A binder for this C-type lysozyme inhibitor domain-containing protein from Cyanobacteriota has to cover a patch of beta strands where tyrosines, leucines and a methionine lie among polar side chains. The chemical problem is to shield the greasy surfaces from water without leaving polar groups buried and unpaired. Every structure and binding effect described here is computed, and none is an experimental result.

The target sequence is: MKTLFKRVTLFFTLPICISGYFSLPAAADSTADLILSTQCQGGYTINIWRNYQSGELLYRAISPNGNLSLGGGTSQATEGVRVYKFGSGNYEYWVWDGTLDDPQAGTLEVYQNNRLLMQQACTRS

The starting design, a 63-residue minibinder, is: QKFSESDINLFFAFIHRIAARQQNGGDPDEFDDLVEEIMDAEEDNDYDKFQKLMDELAKKLSQ

The two are predicted to dock like this:
């Protein structure tokens, strides 16, 4: 998540005393656990976080082409392999934590209305 | 095969950018038809049509 600076706010004397108030819009590190970090084809780092209080699952993709944050994720276990699922519009992002053959491997899949659009190989960090 | 790894990676980048616009209040359906047409061209092995549609998507995303 990129840090925003309010350059146009000239009365910084008071807000500087609240320097911790610029909260990252995504869950700050003290409010969520990183439960999966994986490197995917195309130069993507995909991080899955779980909010301590709500249990909400968060998807964060970091790449040279920009960042994406998704919330409201779910998880399922399928024959010993966990998948995390996130929605945005008609798209669904599935992040597989491992494969049957290699627990350090994984896959990022993107669906549109149940049609598989993309399947990218990943490696757990 | 006519489709390259960089074509796949570029399409993946576009899908992420579409989702980012949706998270920032963009129309959730804005790109649905174009994405479907791109996938149809890929399934038909119509590389020229795929490239034309990818260029069109790139233009819309730069707006």
């Amino acid at each position: 998540m990129k840090t925003l600076f309010k350059r146009v706010t000239l009365f910084f004397t008071l807000p500087i005393c609240i320097s911790g108030y610029f909260s990252l819009p995504a869950a700050a590190d003290s409010t969520a656990d990183l439960i999966l970090s994986t490197q995917c084809q195309g130069g993507y780092t995909i991080n899955i976080w779980r909010n301590y209080q709500s249990g909400e699952l968060l998807y964060r993709a970091i790449s040279p082409n920009g960042n994406l944050s998704l919330g409201g994720g779910t998880s399922q276990a399928t024959e010993g392999v966990r998948v995390y699922k996130f929605g945005s519009g008609n798209y669904e992002y599935w992040v597989w934590d491992g494969t049957l053959d290699d627990p350090q491997a994984g896959t990022l899949e993107v669906y549109q209305n149940n049609r598989l659009l993309m399947q990218q190989a990943c490696t757990r960090s | 095969q006519k489709f390259s790894e960089s074509d796949i990676n570029l399409f993946f980048a576009f899908i992420h950018r579409i989702a980012a616009r949706q998270q920032n209040g963009g129309d959730p359906d804005e790109f649905d038809d174009l994405v479907e047409e791109i996938m149809d061209a890929e399934e038909d092995n119509d590389y020229d049509k795929f490239q034309k549609l990818m260029d069109e998507l790139a233009k819309k995303l730069s707006q």

The binder lays its first helix across the target's strands, with Phe12, Ile15 and His16 in the middle of the interface. A loop and the second helix reach the target's Asn90, Arg115 and Leu117. Mutations are always in the binder, and each design is made from and compared with the running best, initially this starting sequence.

The first design changes Glu5 to Ser and Val35 to Ile, and is predicted to bind much more weakly. The short serine drops the hydrogen bond to the target's Gln41, while the bulkier Ile35 keeps target Leu117 but trades Tyr91 for Gln112. The binder's Gln22 and Gln23 also lose their hydrogen bonds to target Ser88, suggesting a shift that either mutation could cause.

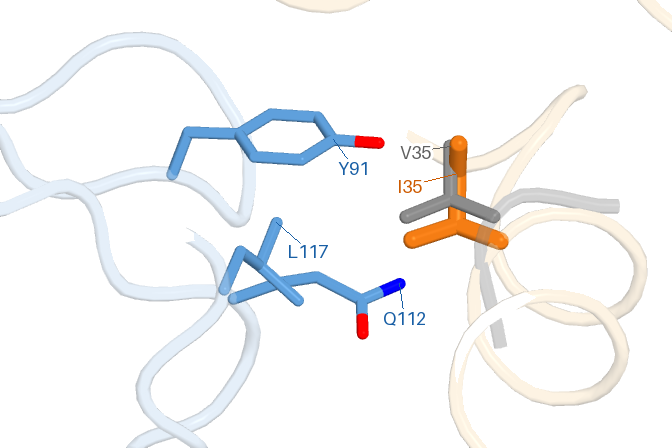
Val35 to Ile, with the old side chain in gray, the new one in orange, and target Tyr91, Gln112 and Leu117 in blue. Only one of the repeated predictions is pictured each time, with dashes for its possible hydrogen bonds; the text follows the consensus of the predictions, so the two can differ.

Combining Arg17 to Gln, Asp32 to His and Met39 to Tyr underperforms badly in silico. No reliable complex emerges, so only the old contacts offer clues. Arg17 is peripheral, but Asp32 hydrogen-bonds to target Asn90 and Met39 rests against target Arg115 and Leu117. Rigid rings may fit poorly in their place.

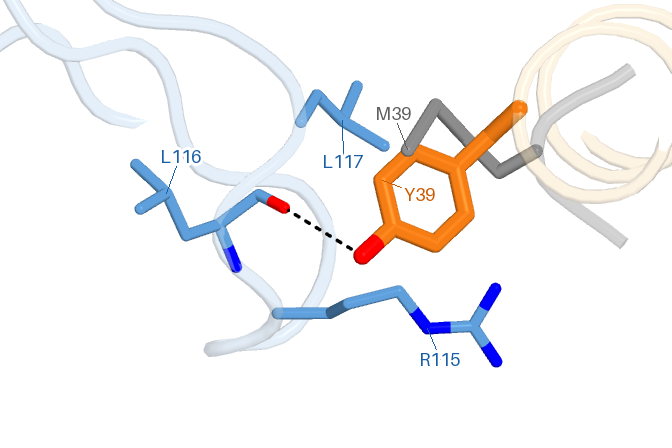
Met39 to Tyr beside target Arg115, Leu116 and Leu117.

With Ile8 to Val and Val35 to Gln, predicted binding is again far weaker, and the binder's placement is uncertain. Valine shortens a side chain that touches target Met118. Glutamine brings a polar amide to where Val35 meets target Tyr91 and Leu117, and burying it could be costly.

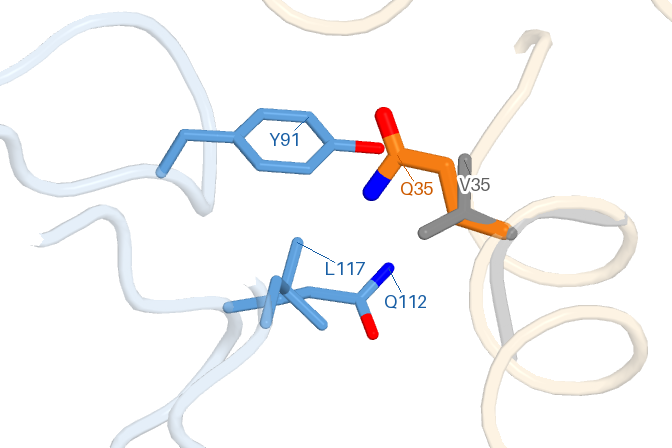
Val35 to Gln, laid onto the earlier pose, with target Tyr91, Gln112 and Leu117.

His16 to Asp together with Tyr47 to Lys outperforms the starting design in silico. Histidine sits against target Tyr44, Leu68 and Tyr93 and hydrogen-bonds to Tyr59. Aspartate keeps Leu68 and instead hydrogen-bonds to Tyr44 and Tyr93, whose hydroxyls are natural donors for a carboxylate. Position 47, in the third helix, has no lasting target contact either way, so Asp16 is the likelier contributor, though it is not tested alone. The Glu5 bond to target Gln41 disappears here too, so it seems dispensable. Both mutations carry into the new running best.

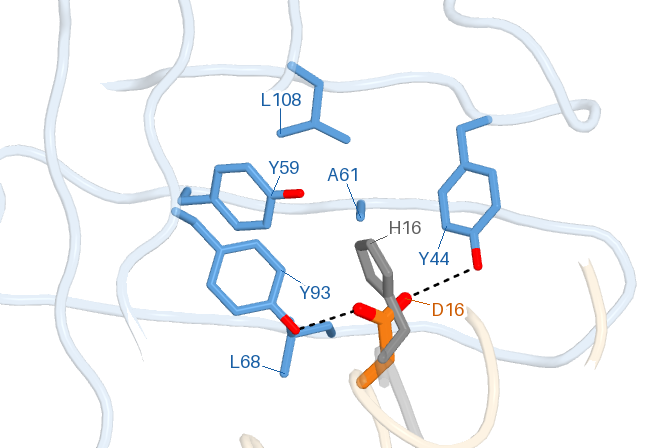
His16 to Asp among target Tyr44, Tyr59, Leu68 and Tyr93.

A design with Asp16 to Arg and Gln23 to Thr is predicted to bind far more weakly, and yields no trustworthy pose. Arginine puts a long, positive hydrogen-bond donor where a compact acceptor pairs with the target's tyrosines. Threonine may also be too short to reach target Leu70 and the Gly87 backbone as Gln23 does.

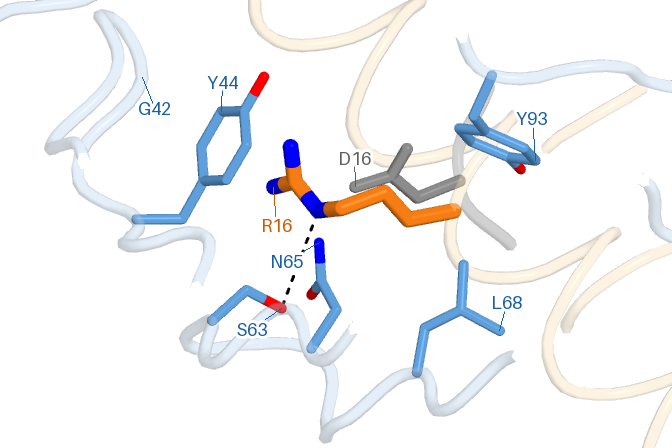
Asp16 to Arg near target Tyr44, Leu68 and Tyr93.

Next come Phe12 to Leu, Ile18 to Ala and Gln22 to Lys, and the design is predicted to bind more tightly. Leu12 keeps target Tyr44 and Met118 while releasing Leu108, and Ala18 still touches Tyr91. Lys22 lies against target Ser88, giving up glutamine's contacts with Gly89, Asn90 and Tyr91. Elsewhere, the binder's Pro28 and Asp29 settle against target Ser88 and Gly89, and its Asn9 hydrogen-bonds to Gln120. Smaller side chains may let the helix seat better, although the credit cannot be divided. This becomes the running best, with all three mutations.

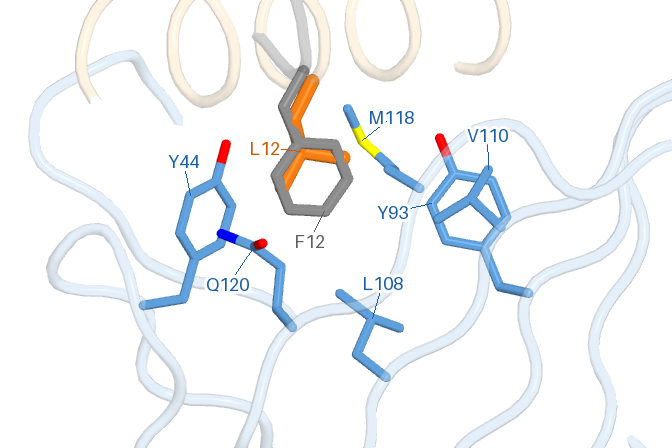
Phe12 to Leu among target Tyr44, Leu108, Met118 and Gln120.

Changing Leu10 to Ser and Ala20 to Gln underperforms in silico. Position 10 stays clear of the target, while Gln20 gains contact with target Leu68 and a hydrogen bond to the Ser69 backbone. Those gains do not explain the decline. The binder's Asn9 does lose target Gln120, and serine favors a helix less than leucine does.

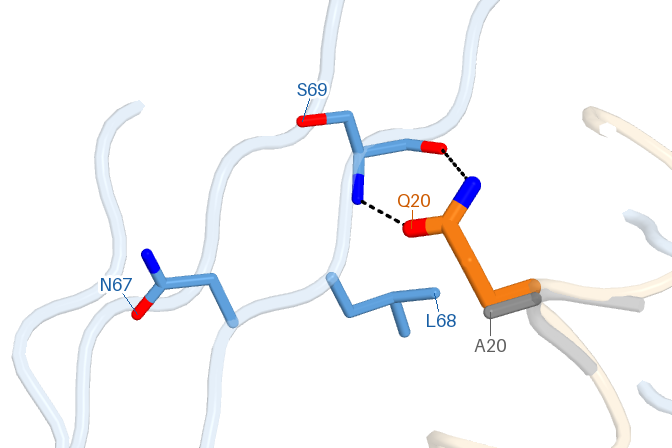
Ala20 to Gln beside target Asn67, Leu68 and Ser69.

Asp29 to Asn with Met39 to Phe leaves predicted binding about the same. In the binder's loop, Asn29 keeps the hydrogen bond to the backbone of target Asn90 but loses the one to its side chain. Phe39 retains target Arg115 and Leu117 and adds Leu116, so an aromatic ring can fit here. The effects may be small or may cancel, and neither mutation is kept.

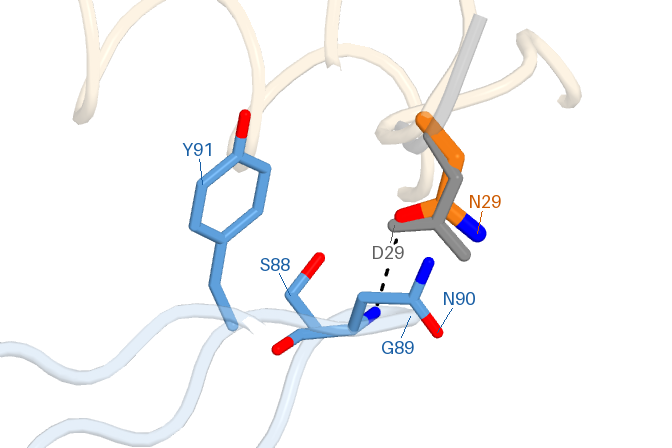
Asp29 to Asn with target Ser88, Gly89, Asn90 and Tyr91.

Leu12 to Phe and Ile15 to Leu give a design predicted to bind much more weakly, with no dependable pose. Phenylalanine restores bulk next to target Tyr44 and Met118, while leucine moves the branch point of the side chain facing target Tyr91 and Leu117. Both remain hydrophobic, which points to shape as the problem.

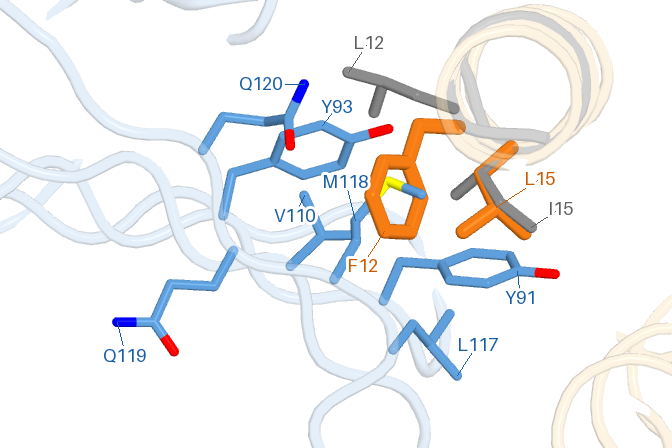
Leu12 to Phe and Ile15 to Leu, overlaid on the earlier pose, with target Tyr91, Leu117 and Met118.

The combination of Glu5 to Arg, Ile15 to Val and Asp16 to Val underperforms severely in silico, and its docking is unresolved. Glu5 only grazes target Gln41, making the central mutations stronger suspects. Val15 offers less surface to target Tyr91 and Leu117, and Val16 cannot hydrogen-bond to the tyrosine hydroxyls.

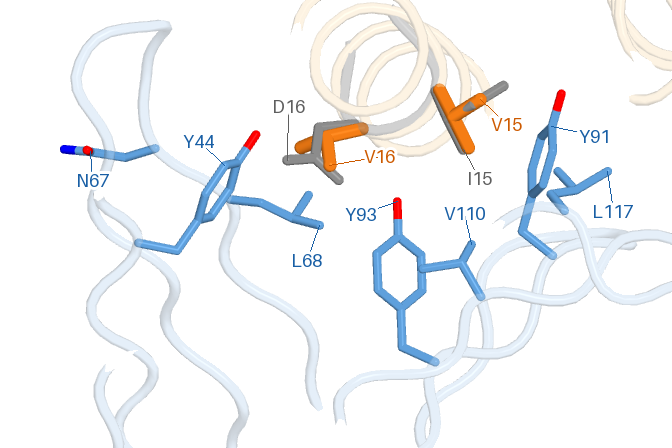
Asp16 to Val and Ile15 to Val, placed on the earlier pose, with target Tyr44, Tyr91, Tyr93 and Leu117.

When Ala19 to Val, Ala20 to Tyr and Val35 to Ala are combined, predicted binding weakens sharply. Val19 adds target Leu68 and Tyr91 to its Tyr93 contact but loses the backbone hydrogen bond to Ser88, and Tyr20 merely brushes Leu68. Ala35 nearly lets go of target Gln112 and Leu117. The binder's loop also loses some contacts, perhaps because one helix is crowded while the other lacks support.

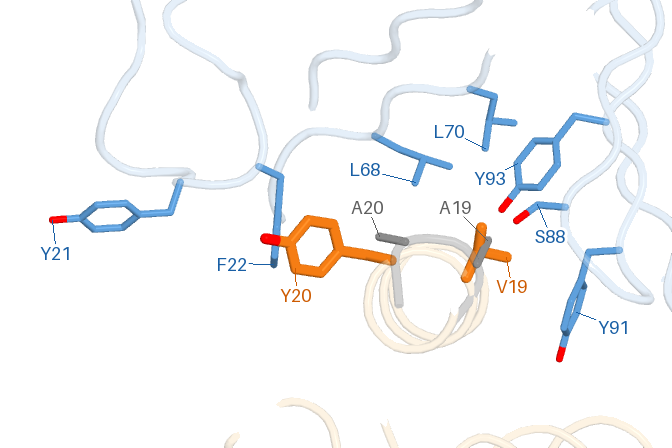
Ala19 to Val and Ala20 to Tyr near target Leu68, Ser88, Tyr91 and Tyr93.

Pairing Leu12 to Phe with Glu43 to Tyr also underperforms by a wide margin in silico. Phe12 touches more of the target, adding Leu108 and Val110, but the binder's Asn9 loses Gln120. Tyr43 gives up the salt bridge to target Arg115 and finds no replacement. Since the starting design accommodates Phe12, the lost charge pair is a plausible cause, though not an isolated one.

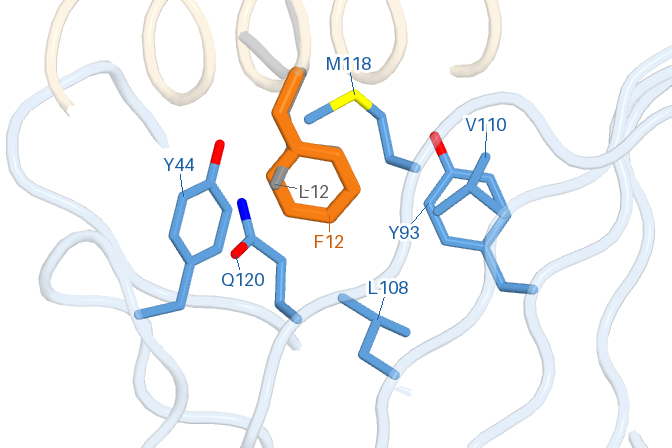
Leu12 to Phe among target Tyr44, Leu108, Val110 and Met118.

A design carrying Leu12 to Lys, Ala19 to His and Asp29 to Gln is predicted to bind far more weakly and has no credible pose. Lysine brings a charge to the greasy patch at target Met118, histidine may crowd Tyr93, and glutamine could overshoot Asn90.

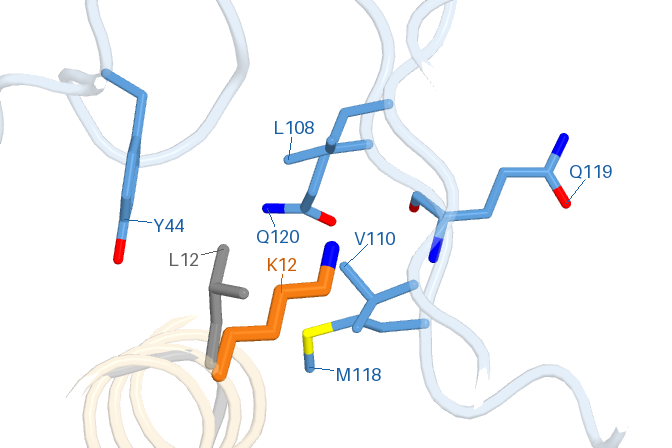
Leu12 to Lys, set on the earlier pose, with target Tyr44, Leu108 and Met118.

Glu36 to Lys plus Glu43 to Gln underperforms heavily in silico, leaving the complex undefined. Glu36 sits just within reach of target Arg115, and Glu43 forms a salt bridge with it. Reversing one charge and removing the other probably makes the second helix less attractive to that arginine.

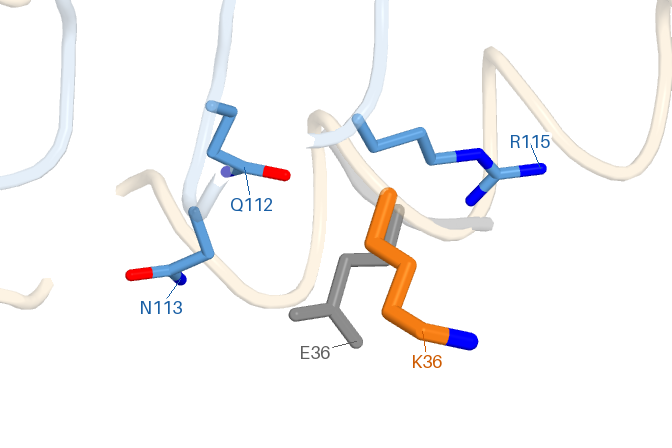
Glu36 to Lys, superimposed on the earlier pose, with target Gln112, Asn113 and Arg115.

With Ala13 to Pro and Lys22 to Arg, the binder is predicted to bind much more weakly and finds no convincing position. Arginine preserves the charge beside target Ser88. Proline is the likelier culprit, since it lacks a backbone amide hydrogen and could bend the first helix where Ala13 meets target Asn65.

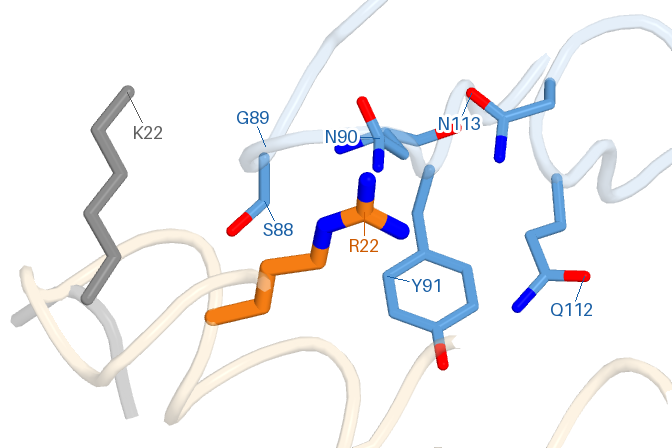
Lys22 to Arg, laid onto the earlier pose, with target Ser88, Gly89 and Asn90.

Glu5 to Asp and Ala18 to Val produce a large drop in predicted binding. Their own contacts hardly change: Asp5 skims target Gln41 and Val18 touches Tyr91. However, the binder's Pro28 and Asp29 lose contacts along target Ser88 to Asn90. A branched residue at 18 may hinder this loop, which would fit its closer approach when Ile18 becomes alanine.

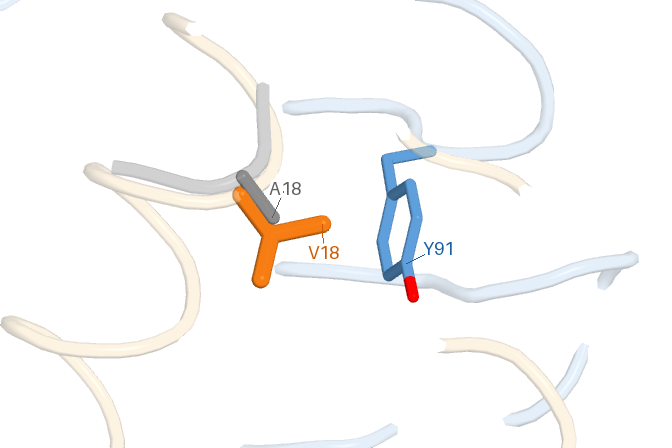
Ala18 to Val against target Tyr91.

Introducing Asp16 to Tyr, Ala18 to Trp and Ala19 to Trp greatly underperforms in silico, with no reliable pose. These large rings replace small side chains that already touch target Tyr44, Tyr91 or Tyr93, so there is probably too little room.

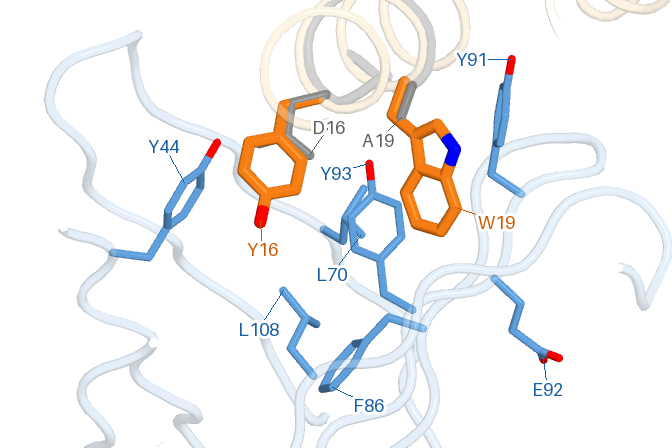
Asp16 to Tyr and Ala19 to Trp, overlaid on the earlier pose, with target Tyr44, Tyr91 and Tyr93.

Ile8 to Phe with Asp16 to Met is predicted to bind far more weakly, and the binding mode is unclear. Ile8 has only marginal contact with target Met118 and Gln120. Methionine could suit target Leu68 but is a poor partner for the tyrosine hydroxyls that aspartate engages.

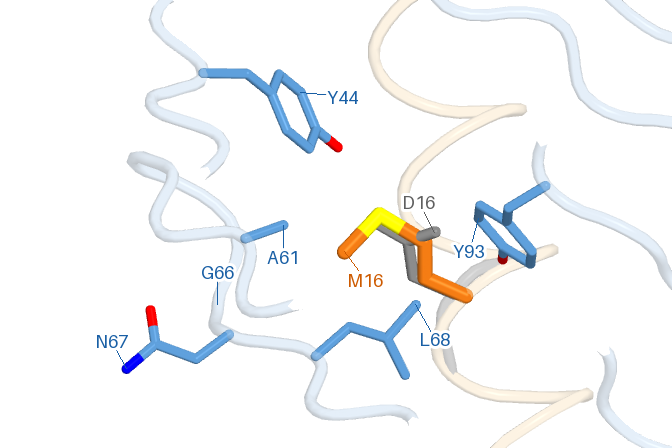
Asp16 to Met, placed on the earlier pose, with target Tyr44, Leu68 and Tyr93.

The design with Ile8 to Lys, Asp16 to Thr and Glu36 to Phe underperforms markedly in silico. Lys8 remains marginal, and Phe36 gains packing and a backbone hydrogen bond with target Arg115, at the cost of a nearby negative charge. Thr16 keeps the hydrogen bond to target Tyr44 but loses Tyr93, and the binder's Ala19 loses Ser88 and Tyr93. Satisfying only one tyrosine may be insufficient.

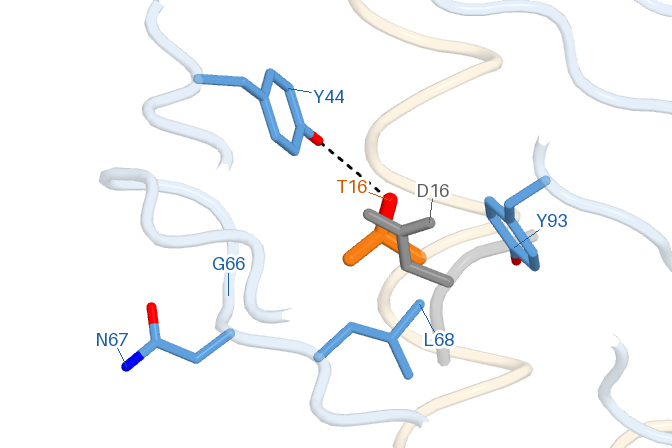
Asp16 to Thr with target Tyr44, Leu68 and Tyr93.

The overall best is the sixth design, which carries Phe12 to Leu, His16 to Asp, Ile18 to Ala, Gln22 to Lys and Tyr47 to Lys. Its modelled interface is confident, and it is predicted to bind much more tightly than the starting design.

Its sequence is: QKFSESDINLFLAFIDRAAARKQNGGDPDEFDDLVEEIMDAEEDNDKDKFQKLMDELAKKLSQ

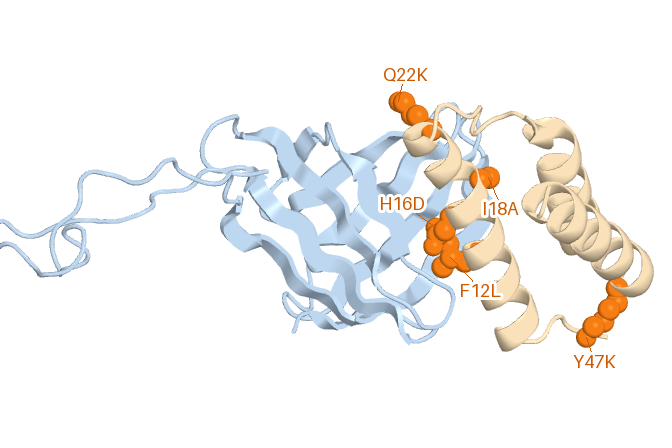
The whole final complex, with the target pale blue, the binder pale orange and side chains that differ from the start as orange spheres.

Because mutations come in groups, preferences at single positions remain inferences. On the binder's first helix, the predictions favor a compact acceptor at 16, with aspartate pairing with target Tyr44 and Tyr93. Around it they favor well-fitted hydrophobic residues: Leu12 against target Tyr44 and Met118, and Ile15 against Tyr91 and Leu117. Alanines at 18 and 19 appear to allow a close approach.

In the loop and second helix, they favor short hydrogen-bonding side chains at 29 and 32 for target Asn90, valine at 35, and methionine or phenylalanine at 39 over target Leu117. The acidic Asp40 and Glu43 pair with target Arg115. The predictions argue against bulk at 16, 18 and 19, a charge at 12, proline within the first helix, and removing negative charge near that arginine. For this target, close fit and matched polar partners appear to count for more than added contact.